Engineer: The surface in question belongs to the gpW family protein from Marinomonas, and the binder covering it is a nanobody.
Target sequence: MTPQQKLEEAETALHELSLGKRVAKISRGGKNLEFTAANMSDLRRYINELKQQISGTQRRPMRVSQ
Starting nanobody: QVQLAESGGGLVQPGGSLRLSCSASGGISRIIIMGWYRQAPGKQRELVASIQTSAGGNTNYADSVKGRFTISRDNVEKRVYLEMNNLKPEDTAVYYCNADDLPDDYWGQGTQVTVSS

The two are predicted to dock like this:
């Protein structure tokens, strides 16, 4: 799956939860992950990472001066 | 950075039982799912079982192990167990612990399980 396809899957899952579905599912590396209100923050974090990948090369400043 | 340590592998007769254990250490607070994969010589690595660390503890099993293997977890520690019953020669493989915090996944070094008469 492309990053865009993964984002669409994840955003669909988040939307289902917002509509009141008890469980939404996504796939990762052959594993099926279930999300509920209790772990929705993990799904949101995943969506944010995917958006960063899609918006271009993800480059994060390294703390090399340490 | 997450480190995984497997234990419990060994040699067992057909029909026997083993219990694998995997512990995660390091930056483990964000791990959301753990599981076991296996790889037999000449075959691709395959999912055996997985368990989410969220409330409810959703589990998944490969069809070939359903009814024989049980995955469980310690809710306080990021530790998972695989109870393997009624073992068969085709279960012979290196078993790898896997953990996932969504940005990254992590793998153990593997533990050998050999089912032989």
């Amino acid at each position: 799956m492309t990053p865009q396809q993964k984002l669409e899957e994840a955003e669909t899952a988040l939307h289902e939860l917002s509509l009141g579905k008890r469980v939404a599912k996504i796939s990762r590396g052959g594993k099926n992950l279930e999300f509920t209100a209790a772990n929705m923050s993990d799904l949101r974090r995943y969506i944010n990472e995917l958006k960063q990948q899609i918006s271009g090369t993800q480059r994060r400043p390294m703390r090399v001066s340490q | 950075q997450v480190q995984l340590a497997e234990s419990g592998g060994g040699l067992v007769q057909p029909g026997g039982s083993l219990r694998l254990s995997c512990s995660a250490s390091g930056g483990i607070s964000r791990i959301i799912i753990m599981g076991w994969y296996r790889q037999a010589p000449g075959k691709q690595r395959e999912l055996v079982a997985s368990i989410q660390t969220s409330a409810g503890g959703n589990t998944n099993y490969a069809d070939s192990v359903k009814g024989r293997f049980t995955i469980s977890r310690d809710n306080v520690e990021k530790r998972v167990y695989l109870e393997m019953n009624n073992l068969k020669p085709e279960d012979t493989a290196v078993y790898y612990c896997n953990a996932d915090d969504l940005p990254d996944d992590y793998w153990g070094q593997g533990t050998q399980v050999t089912v032989s008469s």
What does that surface look like, and how does the binder sit on it?

Analyst: It is a strand-and-loop face beside a helix, with mixed charge. Arg28, Lys31 and Arg45 are positive, Glu34, Asp42 and Glu49 negative, and Leu33 and Tyr46 offer nonpolar and aromatic surface. The binder's CDR1 reaches Lys31, Leu33, Asp42 and Arg45. CDR2 lies along Lys31, Leu33, Glu34 and Asn39. CDR3 spans Arg28, Lys31, Arg45, Tyr46 and Glu49. Residues are counted sequentially along each chain, not by an antibody scheme. None of these proteins has been made or tested: the structures and binding effects alike are computed.

Engineer: Start in CDR1 with the double mutant R30I/I33M. How does it compare with the starting design?

Analyst: Computed binding goes down, so the start remains the best design so far. Originally the binder's Arg30 lies against the target's Arg45 despite their matching charges, and Ile33 touches Lys31 and Leu33. The model gives no trustworthy placement for either new side chain. Methionine is longer and more flexible than isoleucine, which may suit this spot less well, but the two swaps can't be separated.

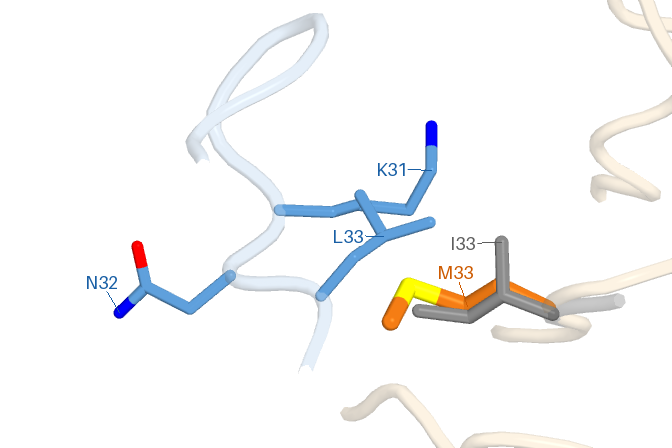
Close-up of I33M laid onto the earlier design's pose, with the old side chain gray, the new one orange, and the target's Lys31, Asn32 and Leu33 blue. Throughout, dashed lines are the polar contacts of just the one model drawn; the text goes by what most predictions agree on, which may be fewer bonds.

Engineer: Next, N58R in CDR2, alone on the starting design?

Analyst: Predicted binding is unchanged, and the swap is not carried forward. Asn58 rests against the target's Glu34; Arg58 does too, and adds a salt bridge. Opposite charges explain the new contact, but the contacts don't show why it brings no gain.

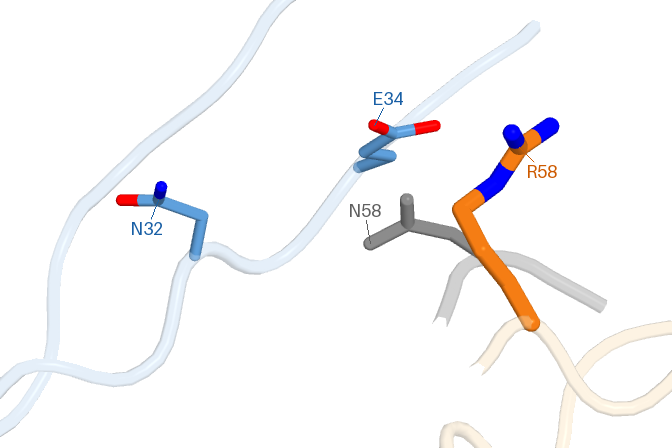
Close-up of N58R, with the target's Asn32 and Glu34 drawn.

Engineer: And the CDR3 tip, with L102G/P103R?

Analyst: This mutant is inferior by the score, and the start stays in place. Leu102 lies against Arg28 and Tyr46, with a backbone hydrogen bond to Arg28, while Pro103 touches Glu49. Neither replacement can be placed reliably. Glycine has no side chain to fill leucine's place, a likely part of the loss, though Arg103 may share the blame.

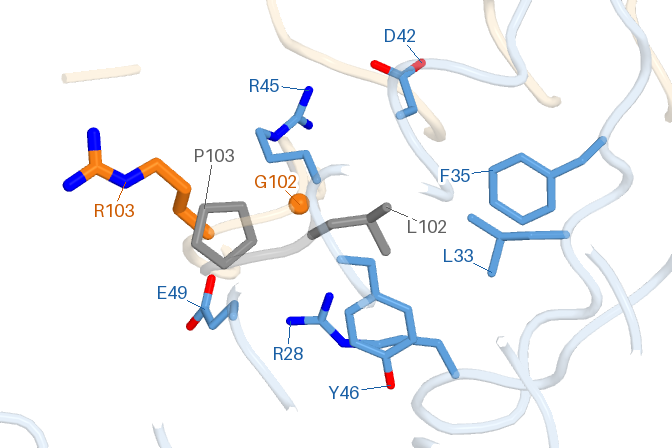
Close-up of L102G/P103R laid onto the earlier design's pose, with the target's Arg28, Leu33, Phe35, Asp42, Arg45, Tyr46 and Glu49 drawn.

Engineer: Back to CDR1, what does I33T do by itself?

Analyst: It is level with the starting design, which is kept. Ile33's contacts with Lys31 and Leu33 can't be confirmed for Thr33, because its modelled position is uncertain. Threonine is more polar but still compact, which may be why the position tolerates it.

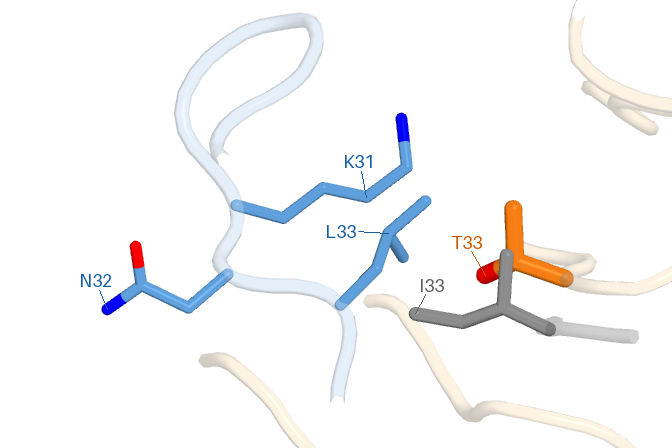
Close-up of I33T, with the target's Lys31, Asn32 and Leu33 drawn.

Engineer: What about two CDR2 swaps together, S50Y/N58S?

Analyst: The mutant is predicted to bind more tightly, and both swaps are carried forward. Ser50 only touches Lys31; Tyr50 keeps that contact and adds a side-chain hydrogen bond to the backbone of Asn32. At 58, the contact with Glu34 becomes a hydrogen bond from serine. Elsewhere, Leu102 gains a backbone hydrogen bond to Arg45, while Asp100 loses its salt bridge with Lys31. Tyrosine's larger, aromatic side chain with a polar end probably helps, but the pair's gain can't be divided.

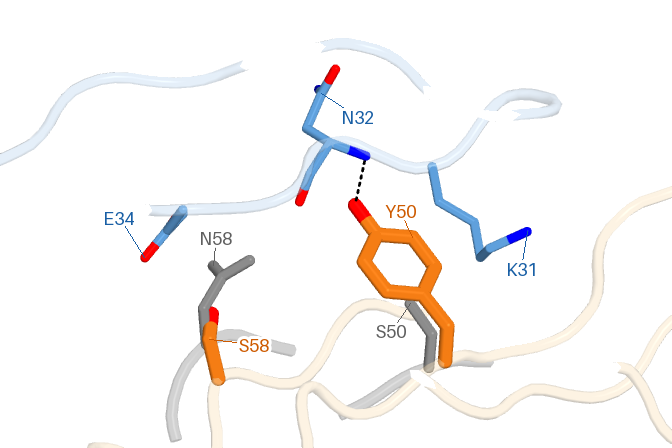
Close-up of S50Y/N58S, with the target's Lys31, Asn32 and Glu34 drawn.

Engineer: On that new best design so far, how does Y50L/Q52H fare?

Analyst: Computed binding falls a long way, and the swaps are dropped. Tyr50 has the contacts just described, and Gln52 touches Leu33 and Glu34 while hydrogen-bonding to Glu34's backbone. The model is unsure where Leu50 and His52 go. Leucine's side chain cannot hydrogen-bond, so the link to Asn32 is presumably lost; histidine's share is unknown.

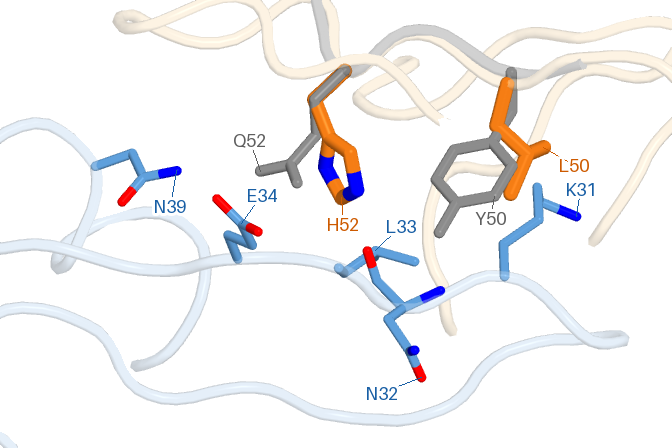
Close-up of Y50L/Q52H laid onto the earlier design's pose, with the target's Lys31, Asn32, Leu33, Glu34 and Asn39 drawn.

Engineer: In CDR3, L102H/P103Y?

Analyst: Predicted binding is reduced, and the best design so far stands. There, Leu102 lies against Arg28, Leu33 and Tyr46 and bonds through its backbone to Arg45. Pro103 touches Tyr46 and makes a backbone hydrogen bond to Arg28. No dependable contacts can be read for His102 or Tyr103. Histidine is more polar than leucine, which may be a poorer match for Leu33, though the proline change is tangled up in the result.

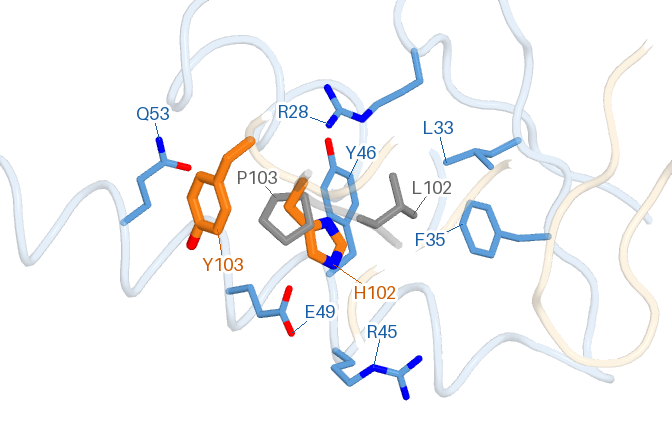
Close-up of L102H/P103Y, with the target's Arg28, Leu33, Phe35, Arg45, Tyr46, Glu49 and Gln53 drawn.

Engineer: A single CDR2 swap now: G56S?

Analyst: This mutant is superior by the score and becomes the best design so far. Gly56 has no lasting contact with the target, whereas Ser56 hydrogen-bonds to Glu34. Gln52 also shifts its contacts, gaining a hydrogen bond to Asn32's backbone and giving up Leu33. A small polar side chain where there was none likely accounts for the gain.

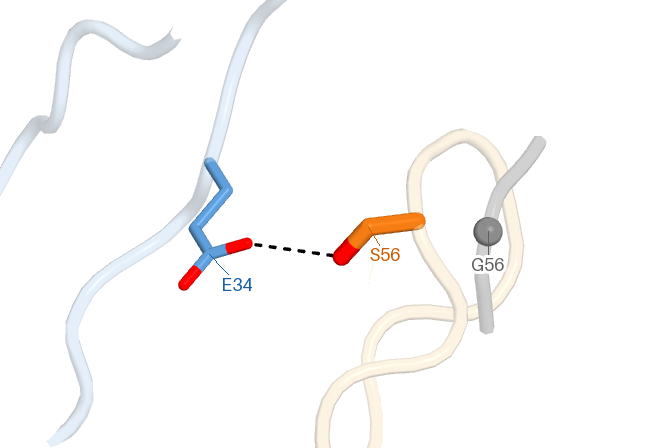
Close-up of G56S, with the target's Glu34 drawn.

Engineer: Then D100S/D104K, both in CDR3?

Analyst: It is predicted to bind far more weakly, so neither swap is kept. Asp100 forms a salt bridge with Arg28; Ser100 only grazes it. Position 104 makes slight contact with Arg28 either way. Asp105 picks up a salt bridge with Arg28 and Gln52 returns to Leu33, but Gln52's bond to Asn32 and Asp101's backbone bond to Arg45 disappear. Removing negative charge beside a positive residue probably hurts, and Lys104 may add repulsion.

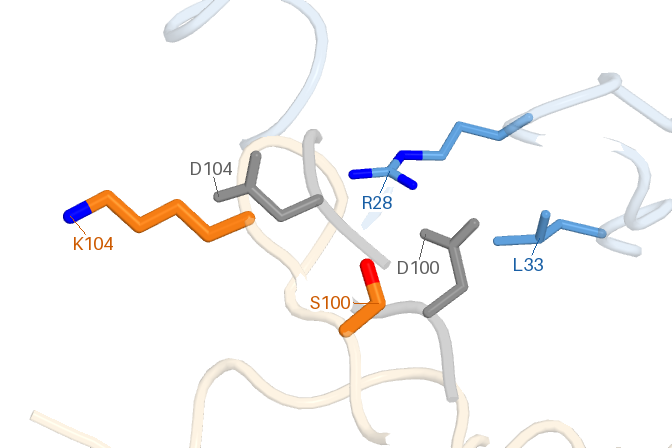
Close-up of D100S/D104K, with the target's Arg28 and Leu33 drawn.

Engineer: Does R30S/D100Q fare any differently?

Analyst: No, computed binding again drops sharply, and the previous best is retained. Arg30 now has a salt bridge with Glu49 besides lying against Arg45, and Asp100 pairs with Arg28. Ser30 and Gln100 have no reliably modelled contacts. Both are uncharged, so neither can restore the salt bridge it replaces. That fits the loss without showing which matters more.

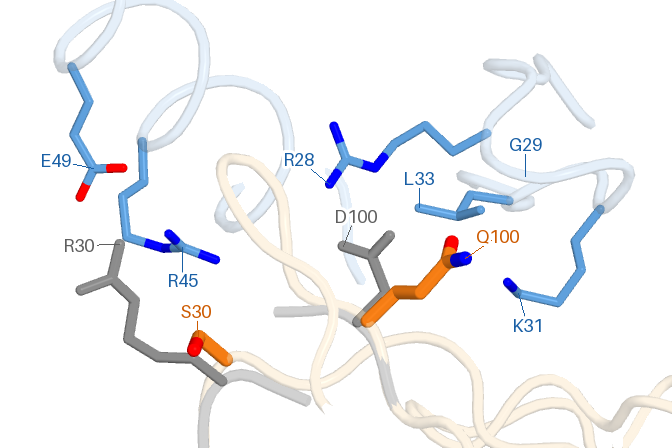
Close-up of R30S/D100Q laid onto the earlier design's pose, with the target's Arg28, Gly29, Lys31, Leu33, Arg45 and Glu49 drawn.

Engineer: R30W puts an aromatic ring at that CDR1 position. How does it do when paired with A55K in CDR2?

Analyst: Predicted binding is much reduced, and the pair is set aside. Trp30 does contact Asp42, Arg45 and Tyr46, but the salt bridge with Glu49 is gone. Position 55 trades faint contact with Thr36 and Asn39 for faint contact with Asp42. The whole binder shifts: Gln52 gains Leu33 but loses its bond to Asn32, and Ser58's bond to Glu34 and Asp101's backbone bond to Arg45 also go. Tryptophan's added surface apparently doesn't make up for these losses.

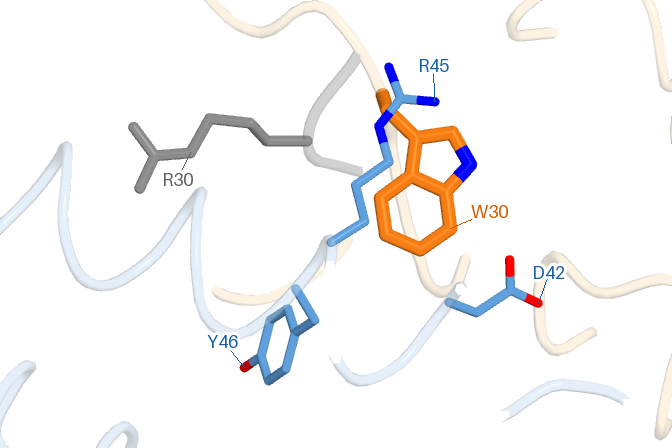
Close-up of R30W, with the old binder laid onto the new pose and the target's Asp42, Arg45 and Tyr46 drawn.

Engineer: L102G/P103R was tried on the starting design. What happens on the current one?

Analyst: It is far inferior by the score here, and the current design stays. Leu102 now touches Arg28, Leu33, Phe35 and Tyr46, with a backbone bond to Arg45. Pro103 contacts Tyr46 and bonds through its backbone to Arg28. The replacements again lack a clear modelled position. With more nonpolar contact at stake, losing leucine's side chain may cost more, but the pair still hides each swap's share.

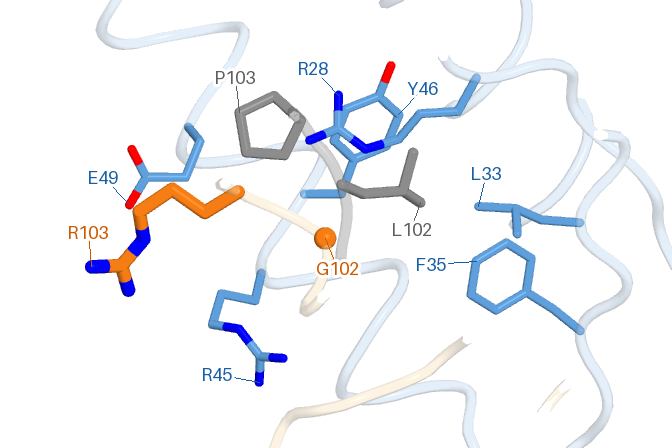
Close-up of L102G/P103R, with the target's Arg28, Leu33, Phe35, Arg45, Tyr46 and Glu49 drawn.

Engineer: Now two lysines, R30K/S54K?

Analyst: Computed binding goes down, and both are left out. Lys30 keeps the positive charge near Arg45 but loses the close contact there and the salt bridge with Glu49. Ser54's hydrogen bond to Asn39 gives way to a salt bridge between Lys54 and Asp42. Pro103 gains contact with Glu49, while Gln52 swaps its Asn32 bond for contact with Leu33. The new charge pair seemingly doesn't repay what is lost.

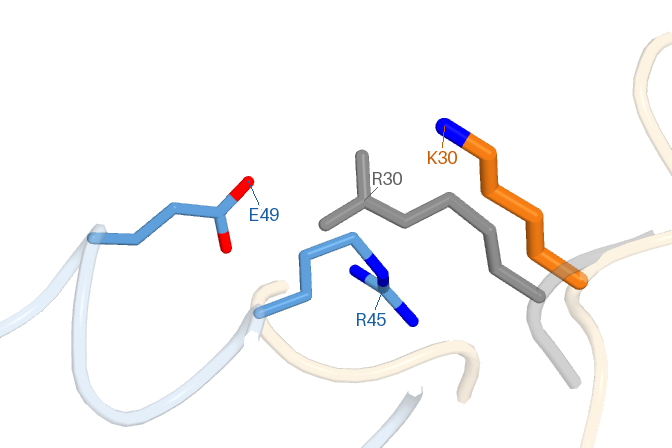
Close-up of R30K, with the target's Arg45 and Glu49 drawn.

Engineer: What does P103R do on its own?

Analyst: It is predicted to bind more weakly, so proline stays. Arg103 keeps the backbone hydrogen bond to Arg28 but loses contact with Tyr46. Leu47 also leaves Lys31, Gln52 trades its Asn32 bond for Leu33, and Asp101 loses its backbone bond to Arg45. A long charged chain seems to suit this place less than compact, nonpolar proline. Here the loss belongs to one swap.

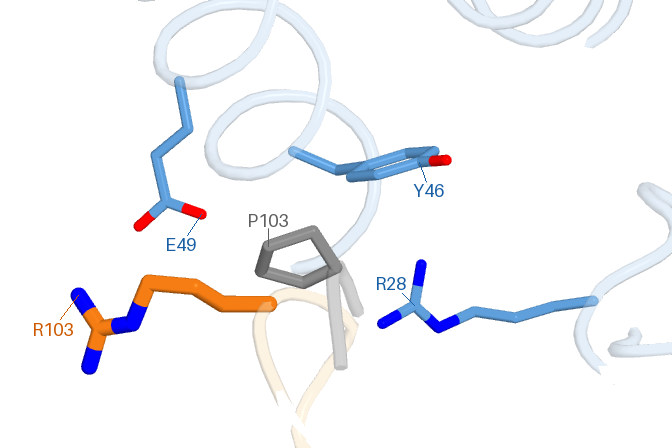
Close-up of P103R, with the target's Arg28, Tyr46 and Glu49 drawn.

Engineer: I33V in CDR1 with D101R in CDR3?

Analyst: Predicted binding is improved, and both swaps join the best design so far. Val33 keeps isoleucine's contacts with Lys31 and Leu33. Asp101 gives up its backbone bond to Arg45, and Arg101 finds no lasting contact. Meanwhile, Arg30 reaches Asp42, and Asp100 gains a salt bridge with Lys31 but no longer lies against Arg28. Valine's similar shape and polarity may explain why its contacts survive; the contacts don't settle where the gain comes from.

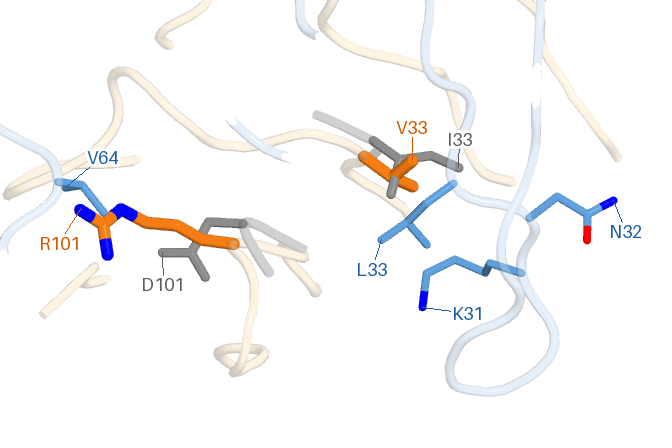
Close-up of I33V/D101R, with the target's Lys31, Asn32, Leu33 and Val64 drawn.

Engineer: With those in place, S54I/L102H?

Analyst: Computed binding drops steeply, and the swaps are rejected. Ser54 touches and hydrogen-bonds Asn39, while Leu102 now contacts Ile26, Arg28, Leu33, Phe35 and Tyr46. Neither new residue has a confident placement. Isoleucine can't replace serine's side-chain hydrogen bond, and polar histidine may fit poorly among nonpolar neighbors; either could contribute.

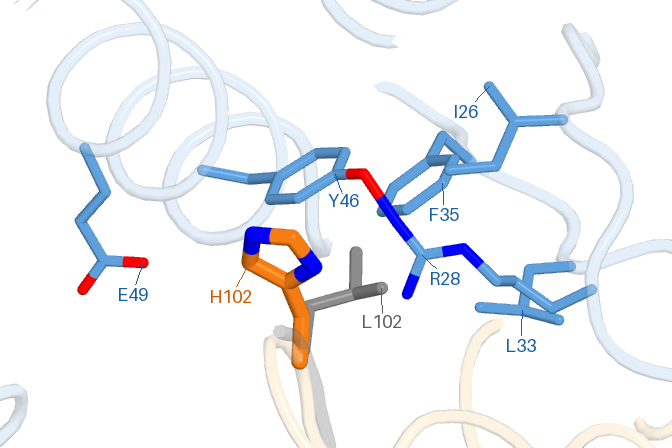
Close-up of L102H laid onto the earlier design's pose, with the target's Ile26, Arg28, Leu33, Phe35, Tyr46 and Glu49 drawn.

Engineer: And L102H/P103R?

Analyst: This mutant is far inferior by the score, leaving the best design so far untouched. At stake are Leu102's broad contacts and Pro103's contact with Tyr46 and backbone bond to Arg28. The model can't say what His102 and Arg103 touch instead. Both swaps replace nonpolar side chains with more polar ones, a plausible reason for the drop.

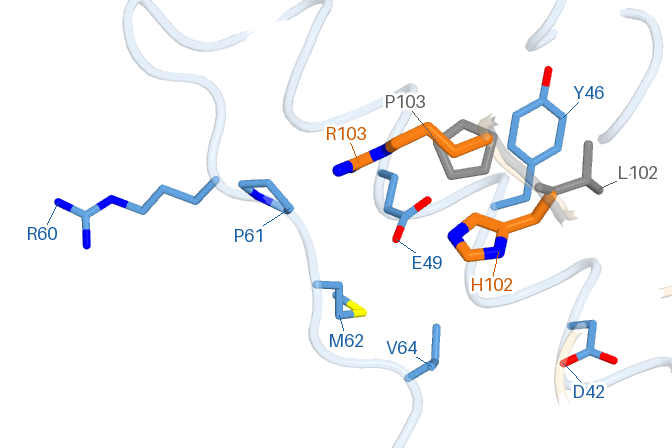
Close-up of L102H/P103R laid onto the earlier design's pose, with the target's Asp42, Tyr46, Glu49, Arg60, Pro61, Met62 and Val64 drawn.

Engineer: P103R once more, this time with A55K?

Analyst: It is predicted to bind much more weakly, and neither swap is adopted. Arg103 lies against Glu49, giving up Tyr46 and the backbone bond to Arg28. Lys55 loses alanine's contact with Thr36. Tyr50 and Gln52 gain Leu33, but Arg30's contact with Asp42, Gln52's bond to Asn32 and Ser56's bond to Glu34 vanish. Nearness to an opposite charge evidently doesn't rescue Arg103, and how much Lys55 adds is unclear.

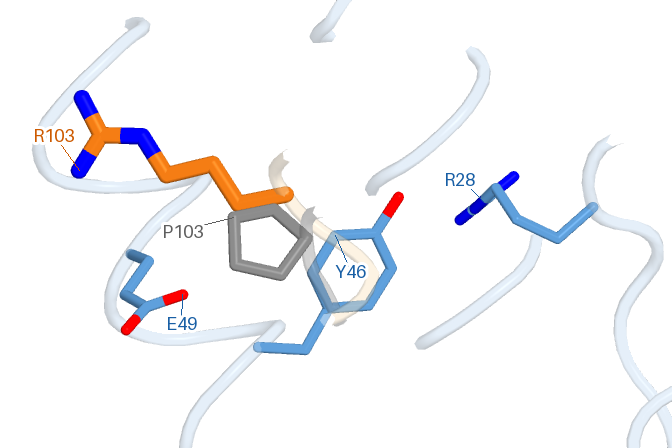
Close-up of P103R, with the target's Arg28, Tyr46 and Glu49 drawn.

Engineer: Finally, S58R/L102H?

Analyst: Predicted binding is heavily reduced, so the best design so far is unchanged. Ser58 hydrogen-bonds to Glu34, and Leu102 has its wide set of contacts. Arg58 and His102 have no readable contacts. Arginine at 58 was neutral on the starting design, so the histidine may matter more, but the changed background leaves that open.

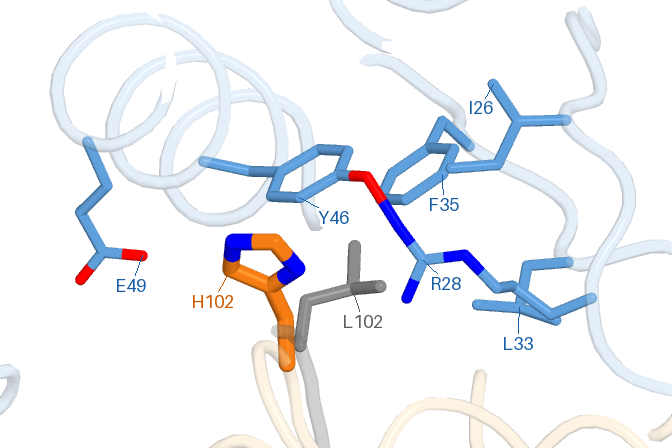
Close-up of L102H laid onto the earlier design's pose, with the target's Ile26, Arg28, Leu33, Phe35, Tyr46 and Glu49 drawn.

Engineer: Which design ends up on top?

Analyst: The one carrying I33V, S50Y, G56S, N58S and D101R. It is predicted to bind far more tightly than the start, though its modelled interface earns only moderate confidence.
Best design: QVQLAESGGGLVQPGGSLRLSCSASGGISRIIVMGWYRQAPGKQRELVAYIQTSASGSTNYADSVKGRFTISRDNVEKRVYLEMNNLKPEDTAVYYCNADRLPDDYWGQGTQVTVSS

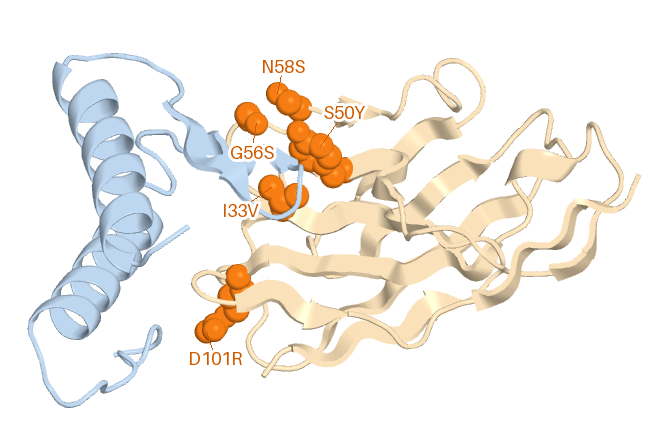
The whole final complex, with the target pale blue, the binder pale orange, and the side chains that differ from the start shown as orange spheres.

Engineer: So what does this target want from a binder?

Analyst: In CDR3, the predictions favor a nonpolar side chain at 102 for the patch around Leu33, Phe35 and Tyr46. Histidine and glycine there always accompany losses, though never as lone swaps. Proline is favored at 103, where arginine alone weakens predicted binding. An acidic residue at 100 suits Arg28 and Lys31; both mutants that remove it fall far, each with a second swap. Position 101 looks more tolerant, since arginine there is part of an improved pair.

In CDR2, the predictions favor tyrosine at 50, for Lys31 and Asn32's backbone, and glutamine at 52, though their support comes from paired swaps. Small polar residues at 56 and 58 suit Glu34. Serine at 56 has the clearest case, having been tried alone, while arginine at 58 adds a salt bridge without a gain. Serine at 54 bonds Asn39, and its replacements appear only in losing pairs, as does lysine at 55.

In CDR1, a compact residue suits 33: valine belongs to an improved pair, threonine is neutral alone, and methionine sits in a losing pair. Arginine is the safer choice at 30, near Asp42 and Glu49, since isoleucine, serine, tryptophan and lysine all come with losses, always beside another swap. Above all, the predictions advise against giving up the nonpolar CDR3 tip or the acidic residue at 100, and against counting on one new charge pair to pay for contacts lost elsewhere.